The starting design was a 118-residue nanobody (VHH) against small ribosomal subunit protein uS17 from Treponema denticola. Structures and binding outcomes alike were computed, with no measured affinities behind them.

Target sequence: METTENTKKIGKREFVGIVTSDKMNKTIVVEVRTKKLHKLYKKYVSSSKKYKAHDEENTAHIGDTVRIVEHKPISKDKAWMLTEVIERAK

Starting nanobody: QVQLQESGGGLVQAGGSLRLSCAASGTISSFLYMGWYRQAPGKERELVAGINSRGSTKYADSVKSRFTISRDNAKNTVYLQMNSLKPEDTAVYYCAAVPYDNYGSFYWGQGTQVTVSS

Predicted starting complex, target first:
């Protein structure tokens, strides 16, 4: 079966952030910070937001840098999945 | 922003070798992480190899000992040396990068096709 549904190239958002909580079973809280160059000031301006992500094997821990991807809601509050631990905390 | 340009893909016989390169350009910054991912037809994109700013590497089990990731920080370039290639390695290979100050983004290149014939 060669024909597969085309993988959507757009529609799954992904973020990189730092784990701020690993207290819940199979669930992490990831803080995503973005810095955008402010055109007027020529300086970066920060903002942040926290997301709950599913971590099936409890792989990620507080301080880890992780990649999460948007997914169909696993629960009411959890519509993201951990896809990769980019870097472990020291 | 960040732009990633892959090169080095192509057609190769099983057992052969290829070296992929990915040059990062755009807004000047250092990178926390650069890596290679691949996607075969009908499959999910998967990690192949990654390297952080300190030189620490990680590899998918399916490519360990055959593939080597390296980076040239002066050129903001990451390489993937692929040896002992198998037909199962056939895929589009994507470069990815995360800027050091963690802008919350995971940047992707356009991809380069690698085809391994038996």
């Amino acid at each position: 079966m060669e024909t597969t549904e085309n993988t959507k190239k757009i529609g799954k958002r992904e973020f990189v952030g730092i784990v701020t909580s690993d207290k819940m079973n199979k669930t992490i809280v990831v803080e995503v910070r973005t810095k955008k160059l402010h055109k007027l000031y020529k300086k970066y301006v920060s903002s942040s937001k926290k997301y709950k992500a599913h971590d099936e094997e409890n792989t990620a821990h507080i301080g880890d840098t992780v990649r999460i991807v948007e997914h169909k809601p696993i629960s009411k509050d959890k519509a993201w999945m951990l896809t990769e631990v980019i870097e472990r905390a020291k | 922003q960040v732009q990633l340009q892959e090169s080095g893909g192509g057609l190769v016989q099983a057992g052969g070798s290829l070296r992929l390169s990915c040059a990062a350009s755009g807004t000047i910054s250092s990178f926390l992480y650069m890596g290679w991912y691949r996607q075969a037809p009908g499959k999910e994109r998967e990690l192949v190899a990654g390297i952080n700013s300190r030189g620490s590497t990680k590899y998918a089990d399916s490519v360990k000992s055959r593939f080597t990731i390296s980076r040239d920080n002066a050129k903001n370039t990451v390489y993937l040396q692929m040896n002992s290639l198998k037909p199962e390695d056939t895929a589009v290979y994507y470069c990815a990068a995360v800027p050091y100050d963690n802008y919350g983004s995971f940047y992707w290149g356009q991809g380069t096709q690698v085809t391994v014939s038996s």

Numbering runs sequentially along each chain, not by an antibody scheme. The nanobody sat against strands of the target. In its CDR3, Gly104 made backbone-to-backbone hydrogen bonds with target Val16 and Arg33, while Val98 and Phe106 covered target Val16. Binder Tyr33, Tyr37 and Lys58 converged on target Glu84, and framework Trp108 hydrogen-bonded to target Glu14. Each variant was made from the best design so far, called the parent.

The first variant combined Leu32→Ile and Tyr33→Ala in CDR1. Leu32 had grazed target Thr65 and Glu87, while Tyr33 hydrogen-bonded to target Glu84 and lay against Ile86. The predicted outcome was a large loss of affinity. The complex could not be placed reliably. Removing the tyrosine ring was the likelier cause, though the two mutations were not separated here.

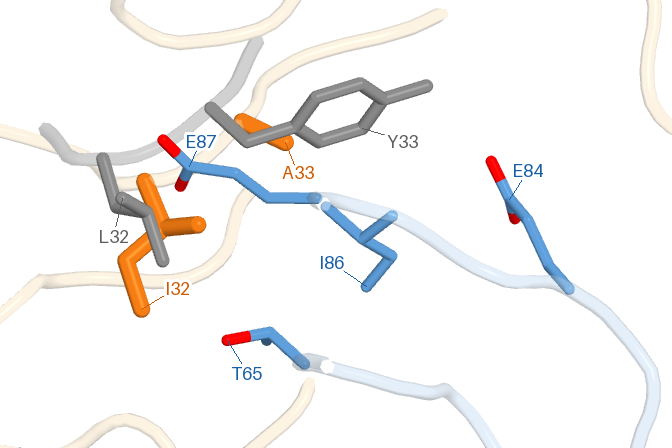
Leu32→Ile and Tyr33→Ala near target Thr65, Glu84, Ile86 and Glu87, with old side chains gray, new ones orange and target residues blue. In every panel, a dashed line is a polar contact in that particular model; the text follows the consensus of the predictions, so the two can differ.

Val98→Met and Ser105→Arg changed two CDR3 residues, the first resting on target Val16 and the second just brushing it. With both introduced, predicted binding weakened. No dependable pose emerged, leaving it unclear which longer side chain was responsible.

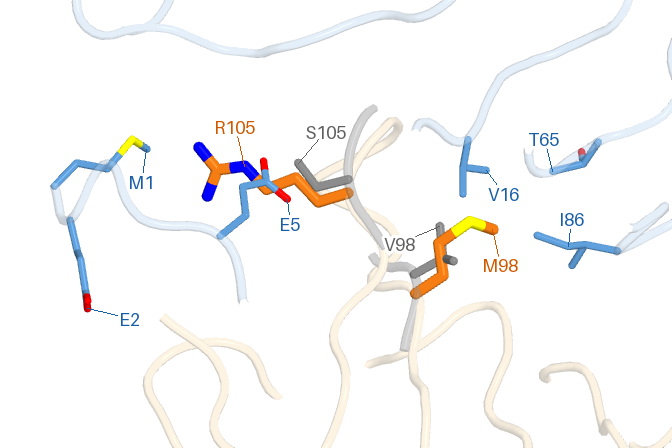
Val98→Met and Ser105→Arg, with target residues including Val16, Thr65 and Ile86.

Tyr103→Pro replaced a CDR3 residue in marginal contact with target Arg33. The modelled association was favored over the parent's, and this variant became the new parent. Proline only skimmed target Val16 and Arg33, so contacts did not explain the gain. Its ring restricts the backbone and may have steadied the loop beside Gly104.

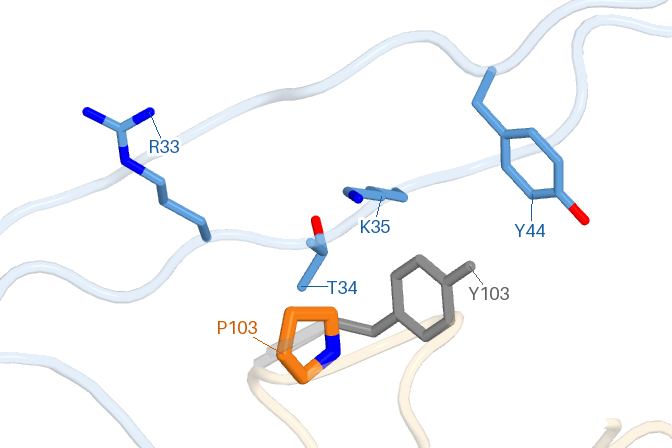
Tyr103→Pro near target Arg33, Thr34, Lys35 and Tyr44.

Asp101→Thr and Phe106→Leu came together in CDR3. Asp101 had grazed target Lys35, and Phe106 had nestled against target Val16, Arg67 and Ile86. The variant was predicted to bind more loosely. Thr101 kept the faint contact, but Leu106 only brushed target Glu14, Val16 and Arg67. The lost ring packing was a plausible cause, although neither mutation was isolated.

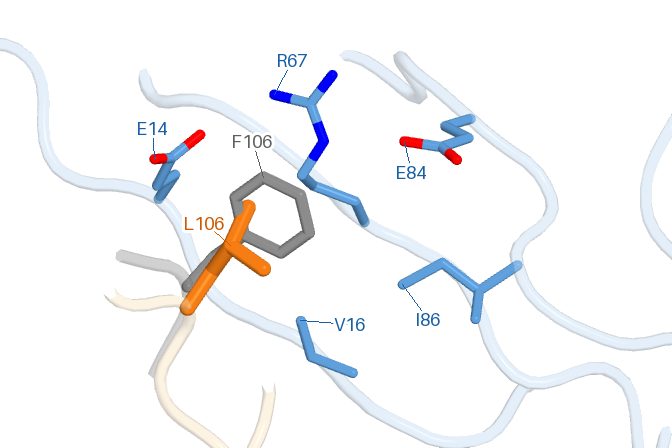
Phe106→Leu among target Glu14, Val16, Arg67 and Ile86.

Phe106→Met changed only the ring lying against target Val16, Arg67 and Ile86. The computed interface became far weaker, with no trustworthy pose. Methionine is hydrophobic but flexible, which suggested that the site needed a flat, rigid face to lie against the valine and the arginine.

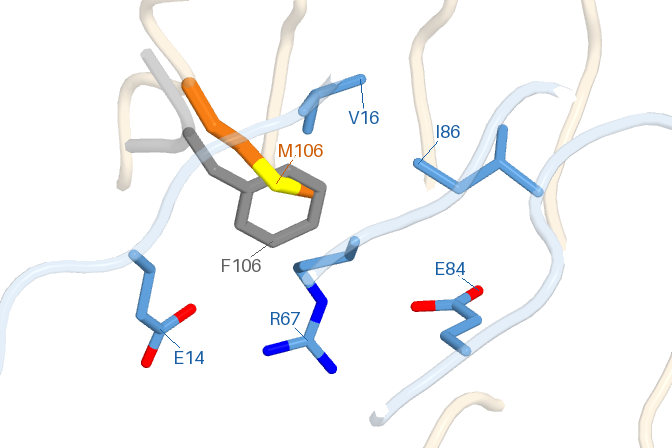
Phe106→Met among target Glu14, Val16, Arg67 and Ile86.

Gly104→Val put a side chain on the residue whose backbone paired with target Val16 and Arg33. A large loss of affinity was predicted. Valine kept the Val16 bond and pressed against target Val32 and Thr34, but the Arg33 bond disappeared, as did one from binder Lys58 to the backbone of target Ile86. The added bulk probably kept the two backbones from closing fully.

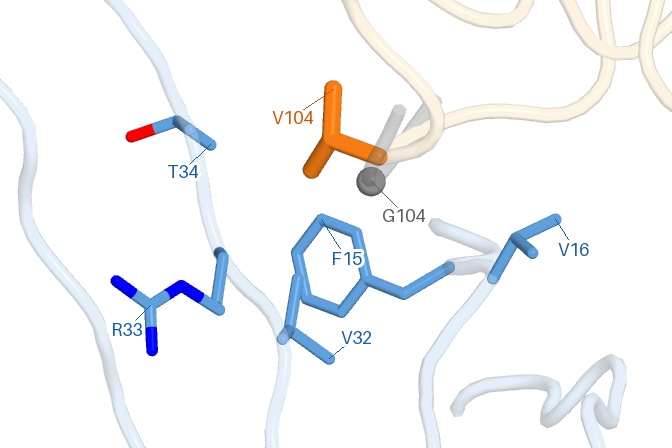
Gly104→Val beside target Phe15, Val16, Val32, Arg33 and Thr34.

Tyr100→Trp and Asp101→Trp enlarged two CDR3 residues. Tyr100 had no consistent target contact, and Asp101 only skimmed target Lys35. Predicted binding stayed about the same, and the parent was kept. Trp100 found no partner and Trp101 merely brushed target Lys35 and Tyr44, so the large rings apparently buried little surface.

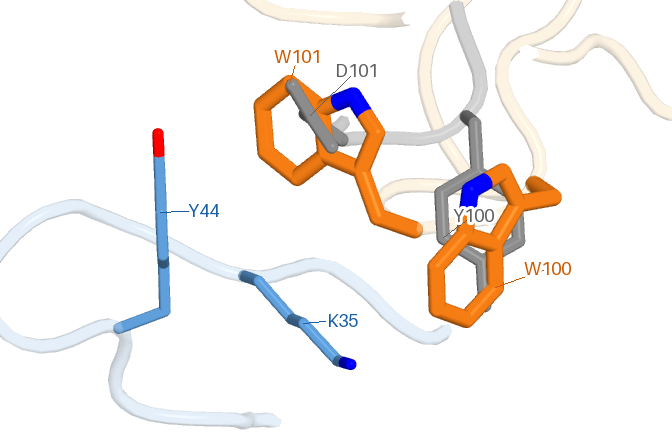
Tyr100→Trp and Asp101→Trp, with target Lys35 and Tyr44.

Tyr33→Met removed the CDR1 ring that had lain against target Ile86 and offered its hydroxyl to Glu84. The modelled association was strongly disfavored relative to the parent's, and the pose was unreliable. Together with the alanine variant, this suggested that a nonpolar side chain could not simply stand in for the tyrosine.

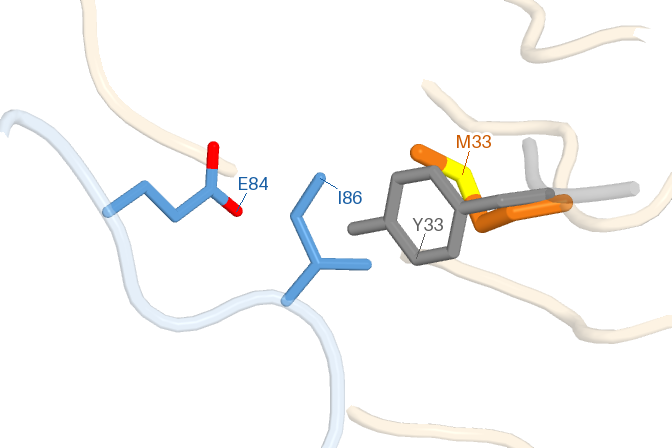
Tyr33→Met near target Glu84 and Ile86.

Asp101→Gln removed a negative charge in light contact with target Lys35. The variant was predicted to bind much as before and was not kept. Gln101 hydrogen-bonded to Lys35 through a backbone atom, but a bond at the edge of the site may do little more than replace one to water.

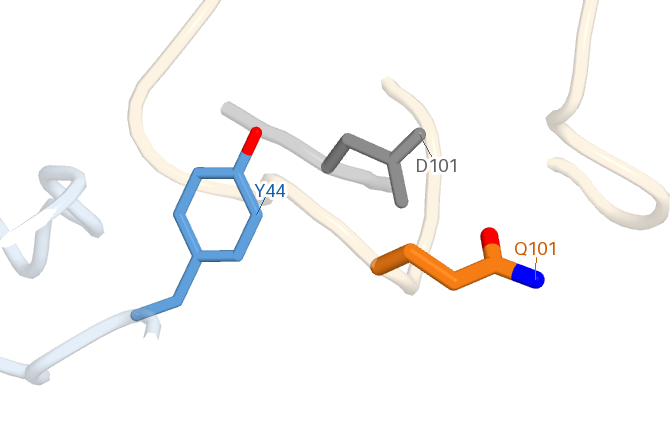
Asp101→Gln, with target Tyr44.

Pro103→Lys replaced the proline that skimmed target Val16 and Arg33. The computed interface became weaker. Lysine made the same faint contacts. Since both tyrosine and lysine fared worse than proline, backbone restraint seemed the best explanation.

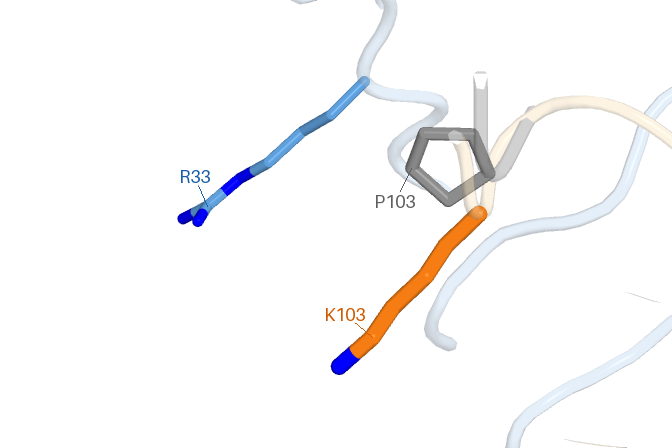
Pro103→Lys near target Arg33.

Val98→Thr swapped a methyl for a hydroxyl on the side chain resting on target Val16. The prediction was a large loss of affinity, with no convincing pose. The two residues are nearly the same shape, so the likely cost was burying a polar group against a hydrophobic patch.

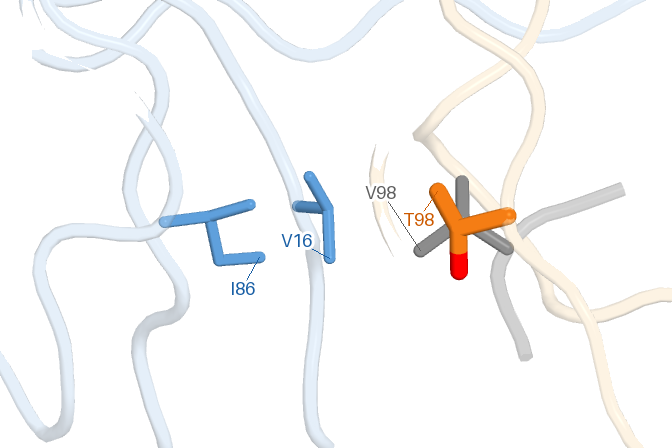
Val98→Thr near target Val16 and Ile86.

Val98→Ile added one carbon to that same contact with target Val16. Predicted binding improved, and the variant became the parent. Ile98 reached both target Val16 and Ile86, while binder Phe106 gave up its contact with Ile86. Isoleucine probably filled the patch better while keeping valine's nonpolar character and its branch next to the backbone.

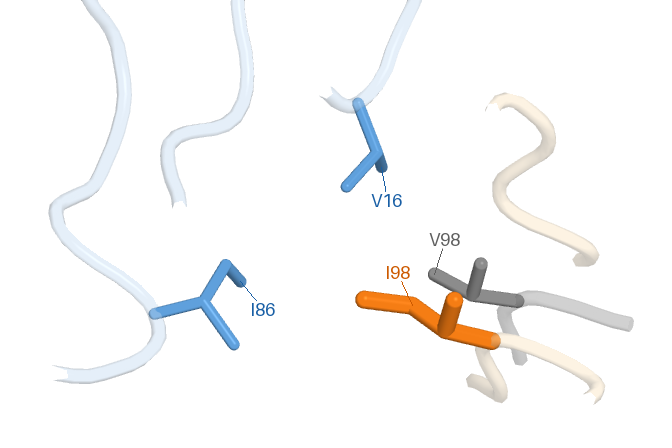
Val98→Ile near target Val16 and Ile86.

Tyr100→Lys and Ser105→Tyr came next. Tyr100 had no lasting target contact, and Ser105 just brushed target Val16. The modelled association was favored over the parent's, and both mutations were carried forward. The pose shifted, Tyr105 settled against target Phe15 and Thr34, and binder Asn102 gained packing with target Lys35. Lys100 made no consistent contact. The new aromatic packing was the likelier source of the gain, but neither mutation was tried alone.

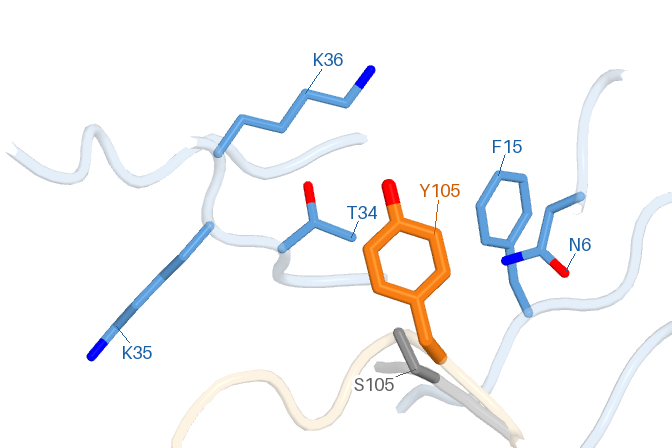
Ser105→Tyr, with target residues including Phe15, Thr34 and Lys35.

Lys58→Arg altered the CDR2 residue that formed a salt bridge with target Glu84 and hydrogen-bonded to the backbones of Val85 and Ile86. The variant was predicted to bind about as tightly, so the parent stayed. Arginine kept the salt bridge and the Val85 bond, and traded the Ile86 bond for packing. Binder Phe106 also regained target Ile86. Either positive side chain seemed to serve.

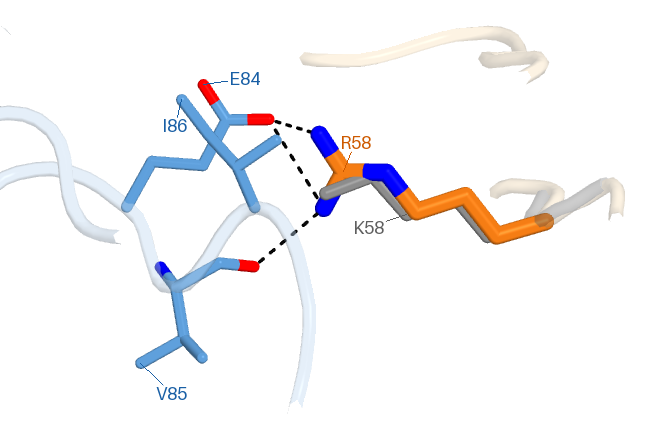
Lys58→Arg beside target Glu84, Val85 and Ile86.

Lys58→Leu removed the charge from that network with target Glu84, Val85 and Ile86. The computed interface became weaker. Leucine made no lasting contact, and the return of binder Phe106 to target Ile86 did not compensate. An acid flanked by backbone carbonyls probably needed a long, positive hydrogen-bond donor.

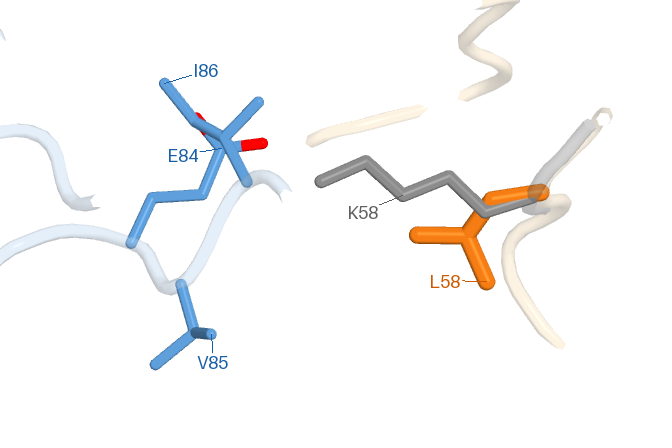
Lys58→Leu beside target Glu84, Val85 and Ile86.

Ile98→Leu moved the branch of the side chain spanning target Val16 and Ile86. The predicted outcome was a loss of affinity. Leu98 held only Val16, although binder Phe106 regained target Ile86 and binder Tyr33 recovered its hydrogen bond to target Glu84. Shape evidently mattered at this position as well as hydrophobicity.

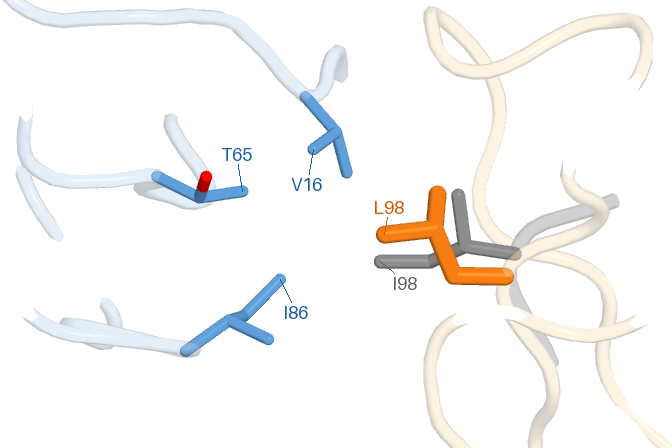
Ile98→Leu near target Val16, Thr65 and Ile86.

Phe106→Asn put a small polar group in place of the ring against target Val16 and Arg67. Predicted binding weakened sharply. Asn106 hydrogen-bonded to Arg67, but the pose shifted and binder Lys58 lost its bond to the backbone of target Ile86. A hydrogen bond was apparently a poor exchange for aromatic packing.

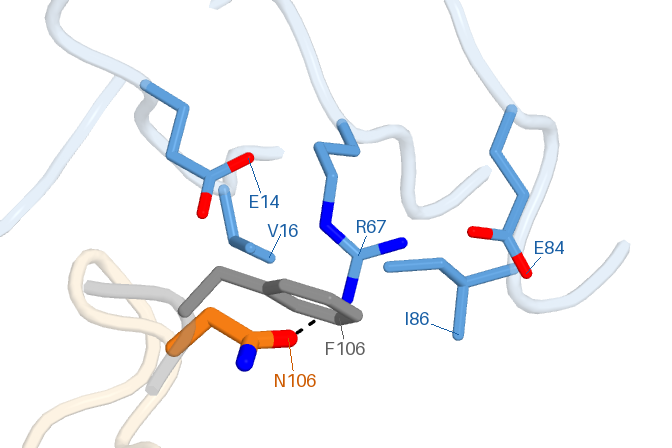
Phe106→Asn among target Glu14, Val16, Arg67 and Ile86.

Leu32→Ser was paired with Lys58→Arg. Leu32 by then had no consistent target contact, while Lys58 held target Glu84 and the backbones of Val85 and Ile86. The modelled association was on par with that of the parent, which was retained. Ser32 found no partner. Arg58 kept all three polar contacts, and both it and binder Phe106 lay against target Ile86. As arginine alone had also been neutral, position 32 appeared to contribute little.

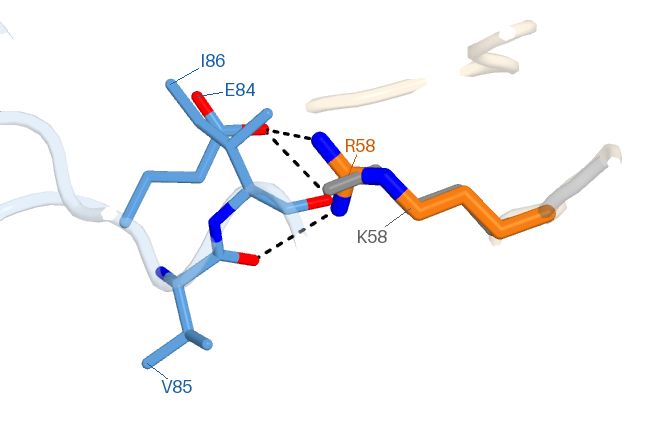
Lys58→Arg beside target Glu84, Val85 and Ile86.

Asn102→Asp and Gly104→Asn changed two CDR3 contacts. Asn102 had lain against target Lys35 and hydrogen-bonded to its backbone, and Gly104 had paired with target Val16 and Arg33. The variant was predicted to bind far more loosely. Asp102 lost its hold, and binder Tyr105 left target Thr34. Asn104 kept the Val16 bond and touched target Val32 but lost Arg33, as valine had. That again pointed to crowding at 104, though Asp102 may have shared the blame.

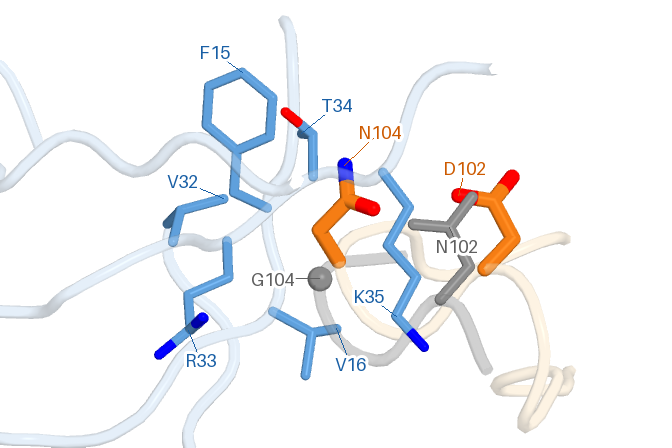
Asn102→Asp and Gly104→Asn, with target residues including Val16, Val32, Arg33 and Lys35.

The best design overall carried Val98→Ile, Tyr100→Lys, Tyr103→Pro and Ser105→Tyr. It was predicted to bind far better than the starting nanobody, with a confidently modelled interface.

Final nanobody: QVQLQESGGGLVQAGGSLRLSCAASGTISSFLYMGWYRQAPGKERELVAGINSRGSTKYADSVKSRFTISRDNAKNTVYLQMNSLKPEDTAVYYCAAIPKDNPGYFYWGQGTQVTVSS

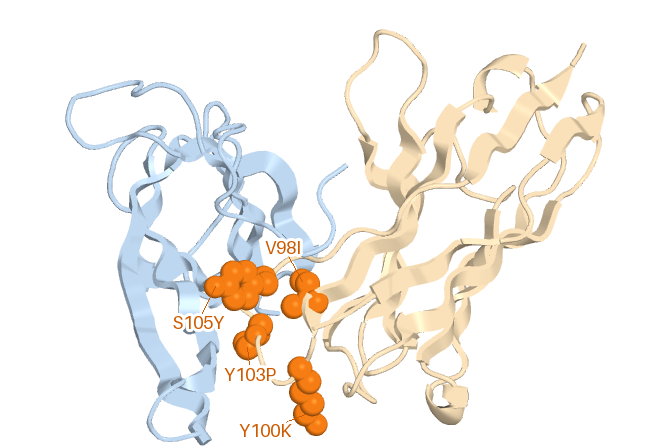
The whole final complex, with the target pale blue, the binder pale orange and side chains that differ from the start as orange spheres.

For this target, the predictions favored a CDR3 that paired its backbone with target Val16 and Arg33 through Gly104, with proline just before it. They favored hydrophobic cover on either side: isoleucine at binder 98 across target Val16 and Ile86, phenylalanine at 106 against target Val16 and Arg67, and probably tyrosine at 105 against target Phe15 and Thr34. Binder 33 did best as tyrosine beside target Ile86, and binder 58 as lysine or arginine facing target Glu84. The final model also joined binder Tyr37 to target Glu84, Asn52 and Arg54 to target Glu87, Asn102 to target Lys35, and Trp108 to target Glu14, though none of these was tested alone.

The predictions argued against side chains at binder 104, polar or differently branched residues at 98, losing the rings at 33 and 106, and removing the charge at 58. Binder positions 32, 100 and 101 lay at the margins and appeared the most tolerant.